# Reading a minibinder interface on an archaeal DUF721 protein

A helical phenylalanine, flanked by hydrophobic and polar neighbors, marks the site considered here on a DUF721 domain-containing protein from Archaea. Its partner is a helical minibinder of 63 residues. All structures are generated by modelling, and the effects on binding are predicted by evaluating those interfaces rather than measured.

Target sequence: MAKRLSKALRGKRRWVGVACSPEFEDRSSLQAHMEQLWNVFGIDSKIRLMEFYPASSLEGKEITATLDASEPRAYAVLQVPHPSFTLLRTFIESEDSMSSHKLRSCTSSGKIRLVRERMGMPKPSRKR

Starting binder: MSEKERELAEMVRVLGKNIEGLDEAVKQGDFELAKLLAAAIRDLIRAIPRLIEEVKEERAAAQ

This is the structural model for those sequences.
């Protein structure tokens, strides 16, 4: 029983790949905007901004192509504590989320590698 | 209380906080924040009826 309520449930994190307005040209501007959103959404947990790809970057353009998006976007990966994930999804998975919040969920997973793969993000480099 | 019922209670709590925040933002003339809160309220109002149905279905299945 203890193993079934194990680390798969305790301290579990979800990784969310998001599309963002192209107006966010650097990590700190997106971070400030998201902190205001979390306050509005009533999310007390620490959500971490892991990765950020501005719309003008090579990586951002490749993600746009992978997702077949109709216009340029910035992209990011969020680390979301499991208890906050359902509440967060309510807001960022809605069809109005880009217009209302300047970001929208693209995909989520318990594994950041799967988020990267689905969105066409670069893998963390190996030394070779 | 089931996980779905807990989720519903949390959404209703956040809705109440957002309505109070909207009233305050309007009184202070912070209309950009007011728009953000109004959008969040809309999202919650759309989600709550669906979650209520999920709770009802969960209770029926447990009987």
């Amino acid at each position: 029983m203890a193993k079934r309520l194990s680390k798969a449930l305790r301290g579990k994190r979800r990784w969310v790949g998001v599309a963002c307005s192209p107006e966010f040209e650097d990590r700190s501007s997106l971070q400030a905007h998201m902190e205001q959103l979390w306050n509005v959404f009533g999310i007390d947990s620490k959500i971490r901004l892991m990765e950020f790809y501005p719309a003008s970057s090579l990586e951002g353009k490749e993600i746009t192509a992978t997702l077949d998006a109709s216009e340029p976007r910035a992209y990011a990966v969020l680390q979301v504590p499991h208890p906050s994930f359902t509440l967060l999804r309510t807001f960022i998975e809605s069809e109005d989320s880009m217009s209302s919040h300047k970001l929208r969920s693209c995909t989520s997973s318990g594994k950041i590698r799967l988020v990267r793969e689905r969105m066409g993000m670069p893998k963390p480099s190996r030394k070779r | 209380m089931s996980e779905k019922e807990r989720e519903l209670a949390e959404m209703v709590r956040v809705l109440g906080k957002n309505i109070e925040g909207l009233d305050e933002a309007v009184k202070q003339g912070d209309f950009e924040l007011a728009k953000l809160l109004a959008a969040a309220i809309r999202d919650l109002i759309r989600a709550i009826p669906r979650l209520i149905e999920e709770v009802k279905e969960e209770r029926a299945a447990a009987q």

That phenylalanine is target F91, and A40, D43 and L44 of binder helix 2 rest against it. On the same helix, binder L36 and L37 cover target V40, while R42 and R46 form salt bridges with target D96. From helix 1, E7, M11 and V14 meet target T86, T90 and L87 respectively, and N18 hydrogen bonds to the backbone of target V40.

Each design makes one replacement in the template, meaning the best binder so far, and is compared with it.

## The hydrophobic patch and its borders

What happens when L44F puts an aromatic ring on binder helix 2?

Result: L44F is computed to be unfavorable, so the template keeps leucine. L44 lies against target F91, and phenylalanine reaches target F41 as well. However, binder A40 loses F91, R42 no longer packs against target D96, and binder D43 comes close to the like charge of D96. The larger ring may gain its contact at its neighbors' expense.

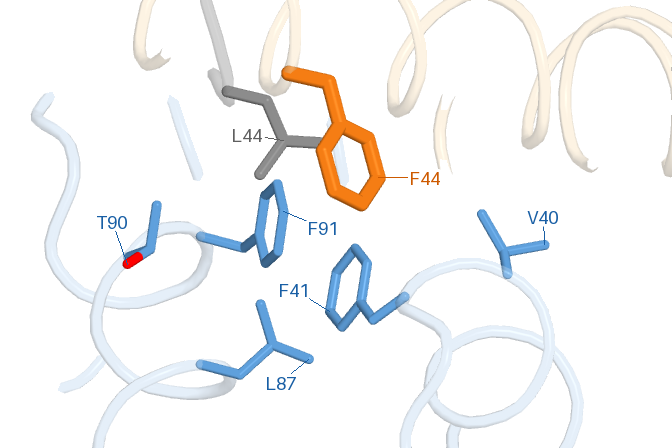
L44F, with the old side chain in gray, the new one in orange and target residues, including F41 and F91, in blue. Throughout, dashed lines are the polar contacts of just the one model drawn; the text follows the consensus of the predictions, so the two can differ.

How does L37Y, at a binder position facing target V40, compare?

Result: This replacement is computed to be favorable, and Y37 enters the template. Leucine and tyrosine both lean on target V40, so the contacts do not explain the gain. A side chain with a nonpolar body and a polar tip may suit a spot where V40 adjoins the polar target N39.

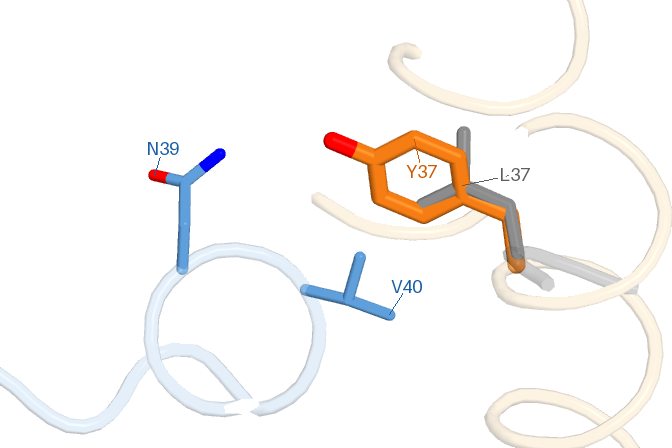
L37Y beside target N39 and V40.

What follows when V14S places a small polar group on helix 1?

Result: V14S is computed to be strongly unfavorable, and valine stays. V14 nestles against target G42 and L87, whereas serine trades that packing for a hydrogen bond to the backbone of target F41. A hydroxyl must give up water to make such a bond, and probably cannot repay the lost nonpolar contact.

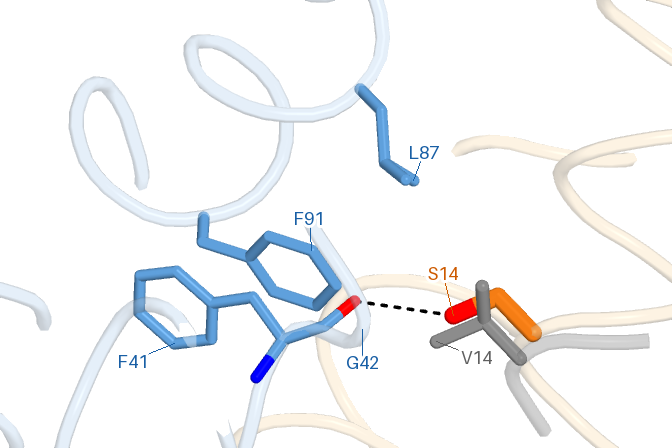
V14S with target F41, G42, L87 and F91.

Does the added branch in A39T matter on helix 2?

Result: Threonine is computed to be unfavorable and is not kept. Either residue only grazes target S100 and H101. Elsewhere, binder R42 loses its hydrogen bond to S100, and binder L36 parts from target L37. Threonine branches at its beta carbon and suits helices less well than alanine, so it may disturb how this helix sits.

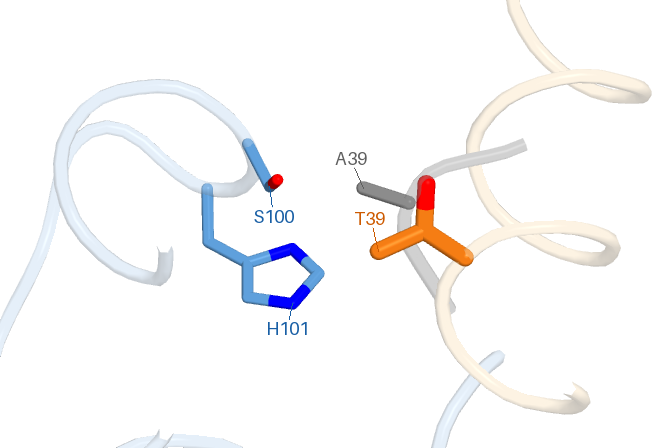
A39T near target S100 and H101.

How does the interface respond to a long, flexible side chain in A40M?

Result: The effect is computed to be unfavorable, leaving alanine in place. A40 touches only target F91, while methionine also reaches target V40, F41 and H101. Yet binder E7 loses target T86, and binder L36 loses target Q36 and L37. Extra bulk in the middle plausibly pries the outer contacts apart.

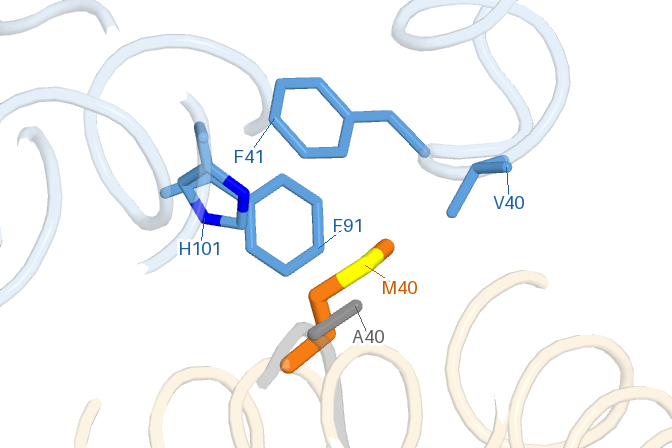
A40M among target V40, F41, F91 and H101.

What does one more carbon on helix 1 do in V14I?

Result: V14I is computed to be roughly neutral, and the template is unchanged. Where valine fits against target G42 and L87, isoleucine only skims them and F41, and binder E7 loses contact with target T86. Set beside serine, this suggests that nonpolar character matters more here than the exact fit.

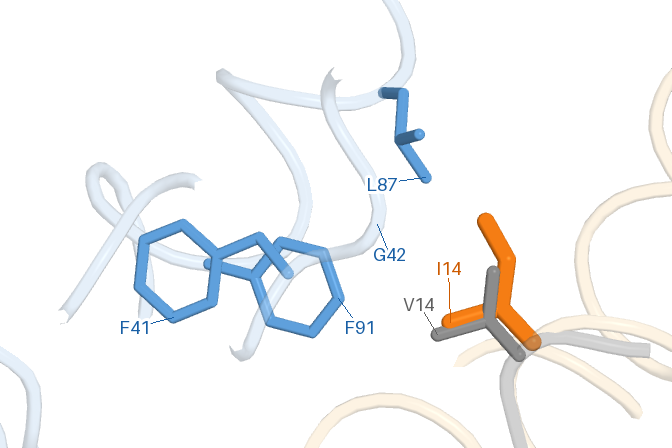
V14I with target F41, G42, L87 and F91.

## Along the binder helices

How does E10W, exchanging an acid for a large ring on helix 1, fare?

Result: The exchange is computed to be unfavorable, so E10 remains. Glutamate sits at the fringe of target G42 and L87, and tryptophan merely brushes target P83. These faint contacts explain little, though a large hydrophobic ring with nowhere to bury itself may be a poor substitute for a well-solvated charge.

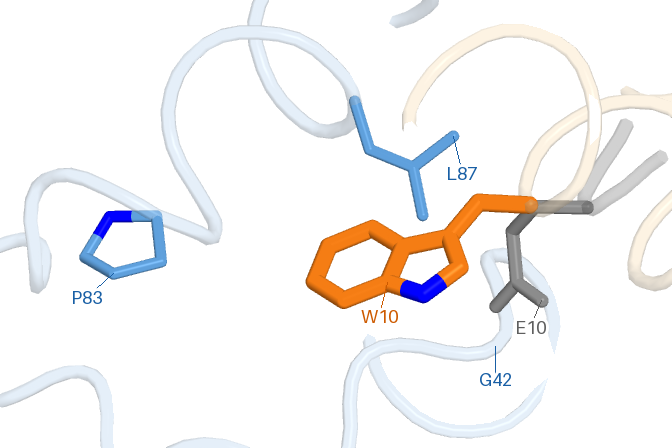
E10W near target G42, P83 and L87.

What comes of A40I, a branched hydrophobic residue opposite target F91?

Result: A40I is computed to be strongly unfavorable and is set aside. Alanine sits against F91, but with isoleucine the binder cannot be placed reliably, so there are no new contacts to interpret. Taken with A40M, the outcome suggests limited room, which a stiff, branched side chain may handle even less well than a flexible one.

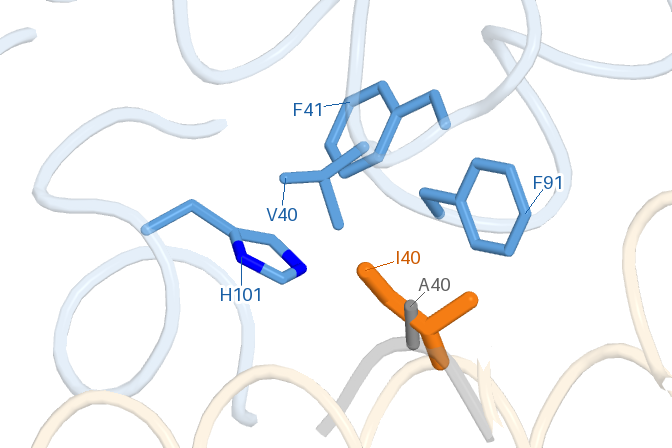
A40I with target V40, F41, F91 and H101.

What is the effect of L51K, which adds a positive charge late in helix 2?

Result: Lysine is computed to be favorable, and K51 joins Y37 in the template. Leucine has no consistent contact with the target, and lysine only just reaches target T86. So slight a contact does not account for the gain. One possibility is that a charged side chain is more comfortable than leucine at this edge.

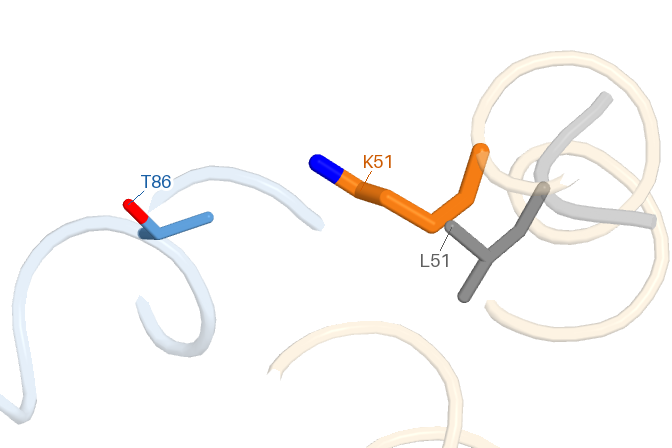
L51K near target T86.

And if E20V removes a negative charge from helix 1?

Result: The design is computed to be about level with the template, which retains E20. Neither glutamate nor valine makes a lasting contact with the target, which probably explains why such different side chains give similar outcomes.

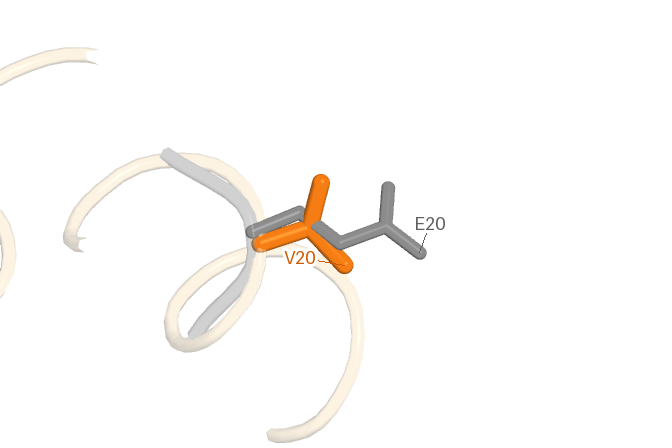
E20V, with no target residue close enough to be drawn.

## Hydrogen bonds and charges around the patch

How does N18F, from an amide to an aromatic ring on helix 1, turn out?

Result: N18F is computed to be strongly unfavorable, and asparagine is retained. The hydrogen bond from N18 to the backbone of target V40 gives way to ring packing against target F41 and F91. Binder V14 also loses target G42, and binder L36 loses target L37. The directional bond may position helix 1 in a way that hydrophobic contact cannot.

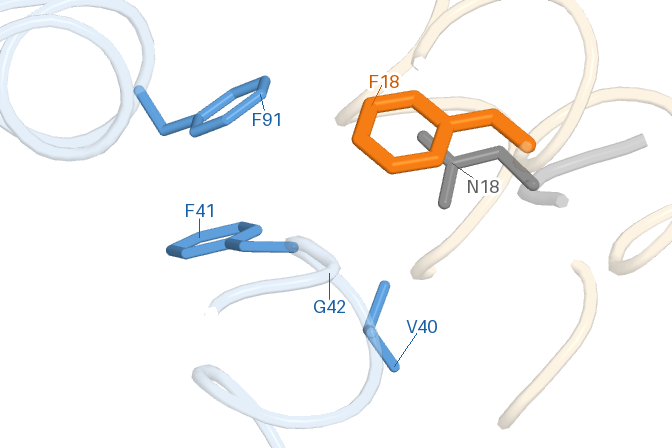
N18F among target V40, F41, G42 and F91.

What happens when E7Q turns an acid into an amide early in helix 1?

Result: The replacement is computed to be essentially neutral and is not carried forward. Glutamine keeps glutamate's contact with target T86 and adds a hydrogen bond to it, while binder E10 settles against target L87. A hydrogen bond at the rim competes with water, so it may bring little net benefit.

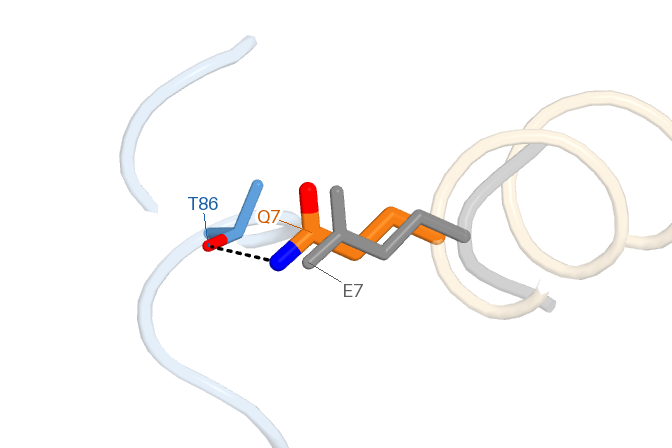
E7Q beside target T86.

How does Y37R, a long cationic side chain in place of the ring, compare?

Result: Y37R is computed to be favorable, and the template now carries R37 with K51. Like tyrosine, arginine lies against target V40, but it also hydrogen bonds to target N39. On helix 1, K17 gains a hydrogen bond to the N39 backbone, and V14 gains contact with target F41. Arginine's hydrocarbon stem and polar head appear to match these adjacent nonpolar and polar target residues.

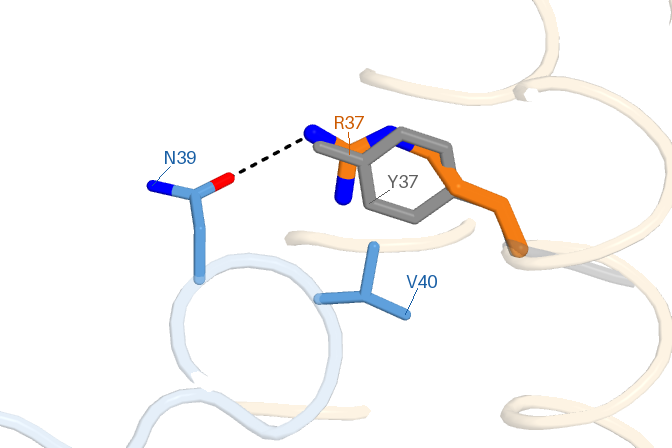
Y37R beside target N39 and V40.

What does R42N, shorter and uncharged, do on helix 2?

Result: Its effect is computed to be about neutral, and R42 stays. Arginine rests against target D96, forms a salt bridge with it and hydrogen bonds to target S100. Asparagine scarcely reaches D96, and binder K17 loses its bond to the target N39 backbone. The losses may matter little because binder R46 still pairs with D96.

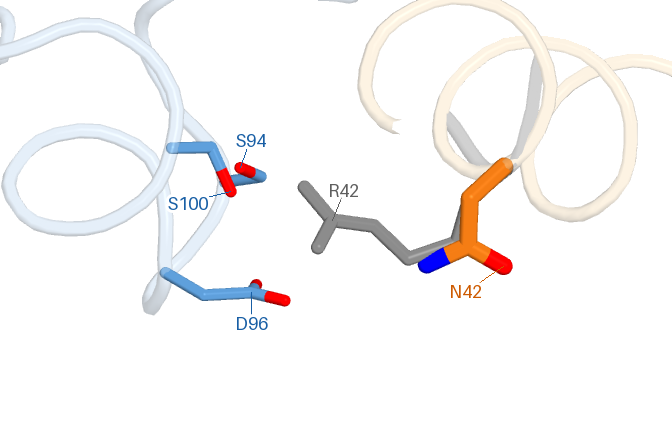
R42N with target S94, D96 and S100.

How does E7I, a nonpolar residue facing target T86, perform?

Result: Isoleucine is computed to make no clear difference, so E7 is kept. Both side chains lie against T86. Binder R6 gains a hydrogen bond to the backbone of target P83 and binder M11 meets target T90, while binder L36 loses target L37. Gains at one end of the interface may offset the loss at the other.

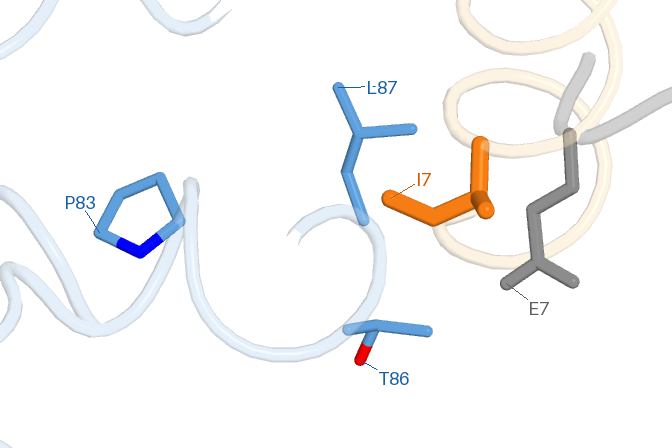
E7I near target P83, T86 and L87.

What follows from N18M, which puts a flexible nonpolar chain on helix 1?

Result: Methionine is computed to be strongly unfavorable, and the template keeps N18. Like phenylalanine, it contacts target F41 and F91 but gives up the bond to the target V40 backbone. Binder A40 gains F41, but V14 loses target F41 and G42, K17 loses its bond to target N39, and D43 approaches the like-charged target D96. Since a ring and a flexible chain both fare badly, the missing hydrogen bond is the likely common cause.

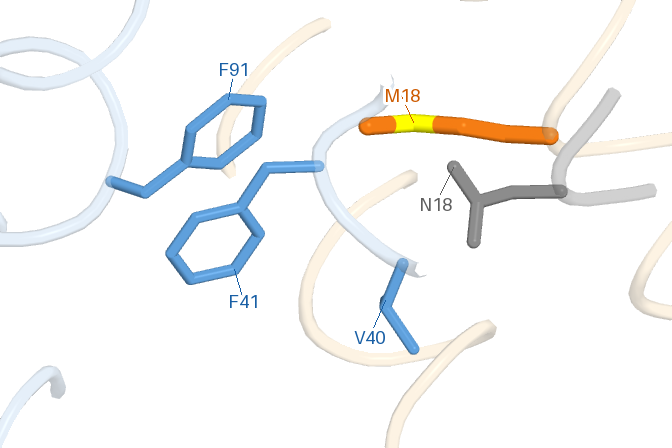
N18M among target V40, F41 and F91.

Where does R42Q, with an amide longer than asparagine's, leave the design?

Result: R42Q is computed to be close to neutral, and arginine remains. Glutamine makes only glancing contact with target D96, without arginine's salt bridge or its hydrogen bond to target S100. Together with R42N, this suggests that those interactions add little to predicted binding.

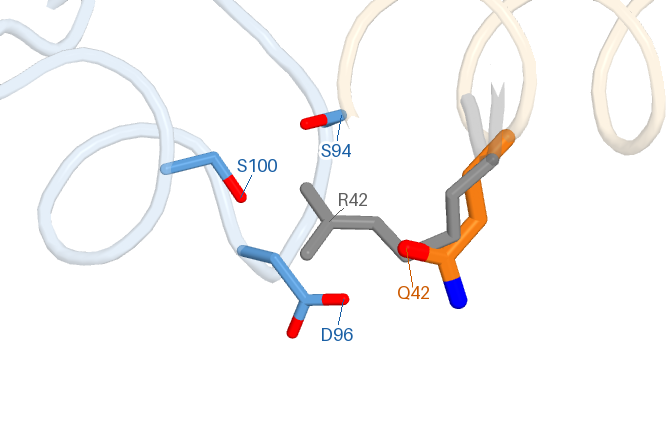
R42Q with target S94, D96 and S100.

## The whole interface

The best design carries L37R, reached by way of tyrosine, and L51K. Together these replacements are computed to be strongly favorable relative to the starting binder, and the interface is predicted with confidence.

Final binder: MSEKERELAEMVRVLGKNIEGLDEAVKQGDFELAKLRAAAIRDLIRAIPRKIEEVKEERAAAQ

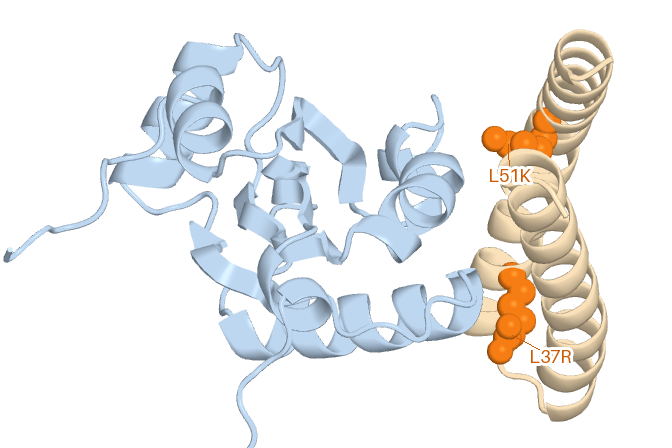
The final complex, with the target in pale blue, the binder in pale orange and the side chains changed by L37R and L51K as orange spheres.

The predictions favor a binder that covers target F41, L87 and F91 with modest nonpolar side chains: valine or isoleucine at binder position 14, alanine at 40 and leucine at 44. Beside these, they favor asparagine at 18, hydrogen bonded to the backbone of target V40. At binder position 37, arginine does best of the residues tried, covering target V40 while bonding to N39. Lysine is preferred to leucine at 51, for reasons the contacts leave open.

Other binder positions allow more freedom. Position 7 accepts glutamate, glutamine or isoleucine, position 20 accepts glutamate or valine, and position 42 accepts an amide in place of arginine with R46 present.

The predictions weigh most heavily against a hydrophobic replacement for binder N18, serine at 14 and isoleucine at 40. They also disfavor methionine at 40, phenylalanine at 44, threonine at 39 and tryptophan at 10. Around target F91, they favor preserving the close fit and the nearby backbone hydrogen bond over adding contact with larger side chains.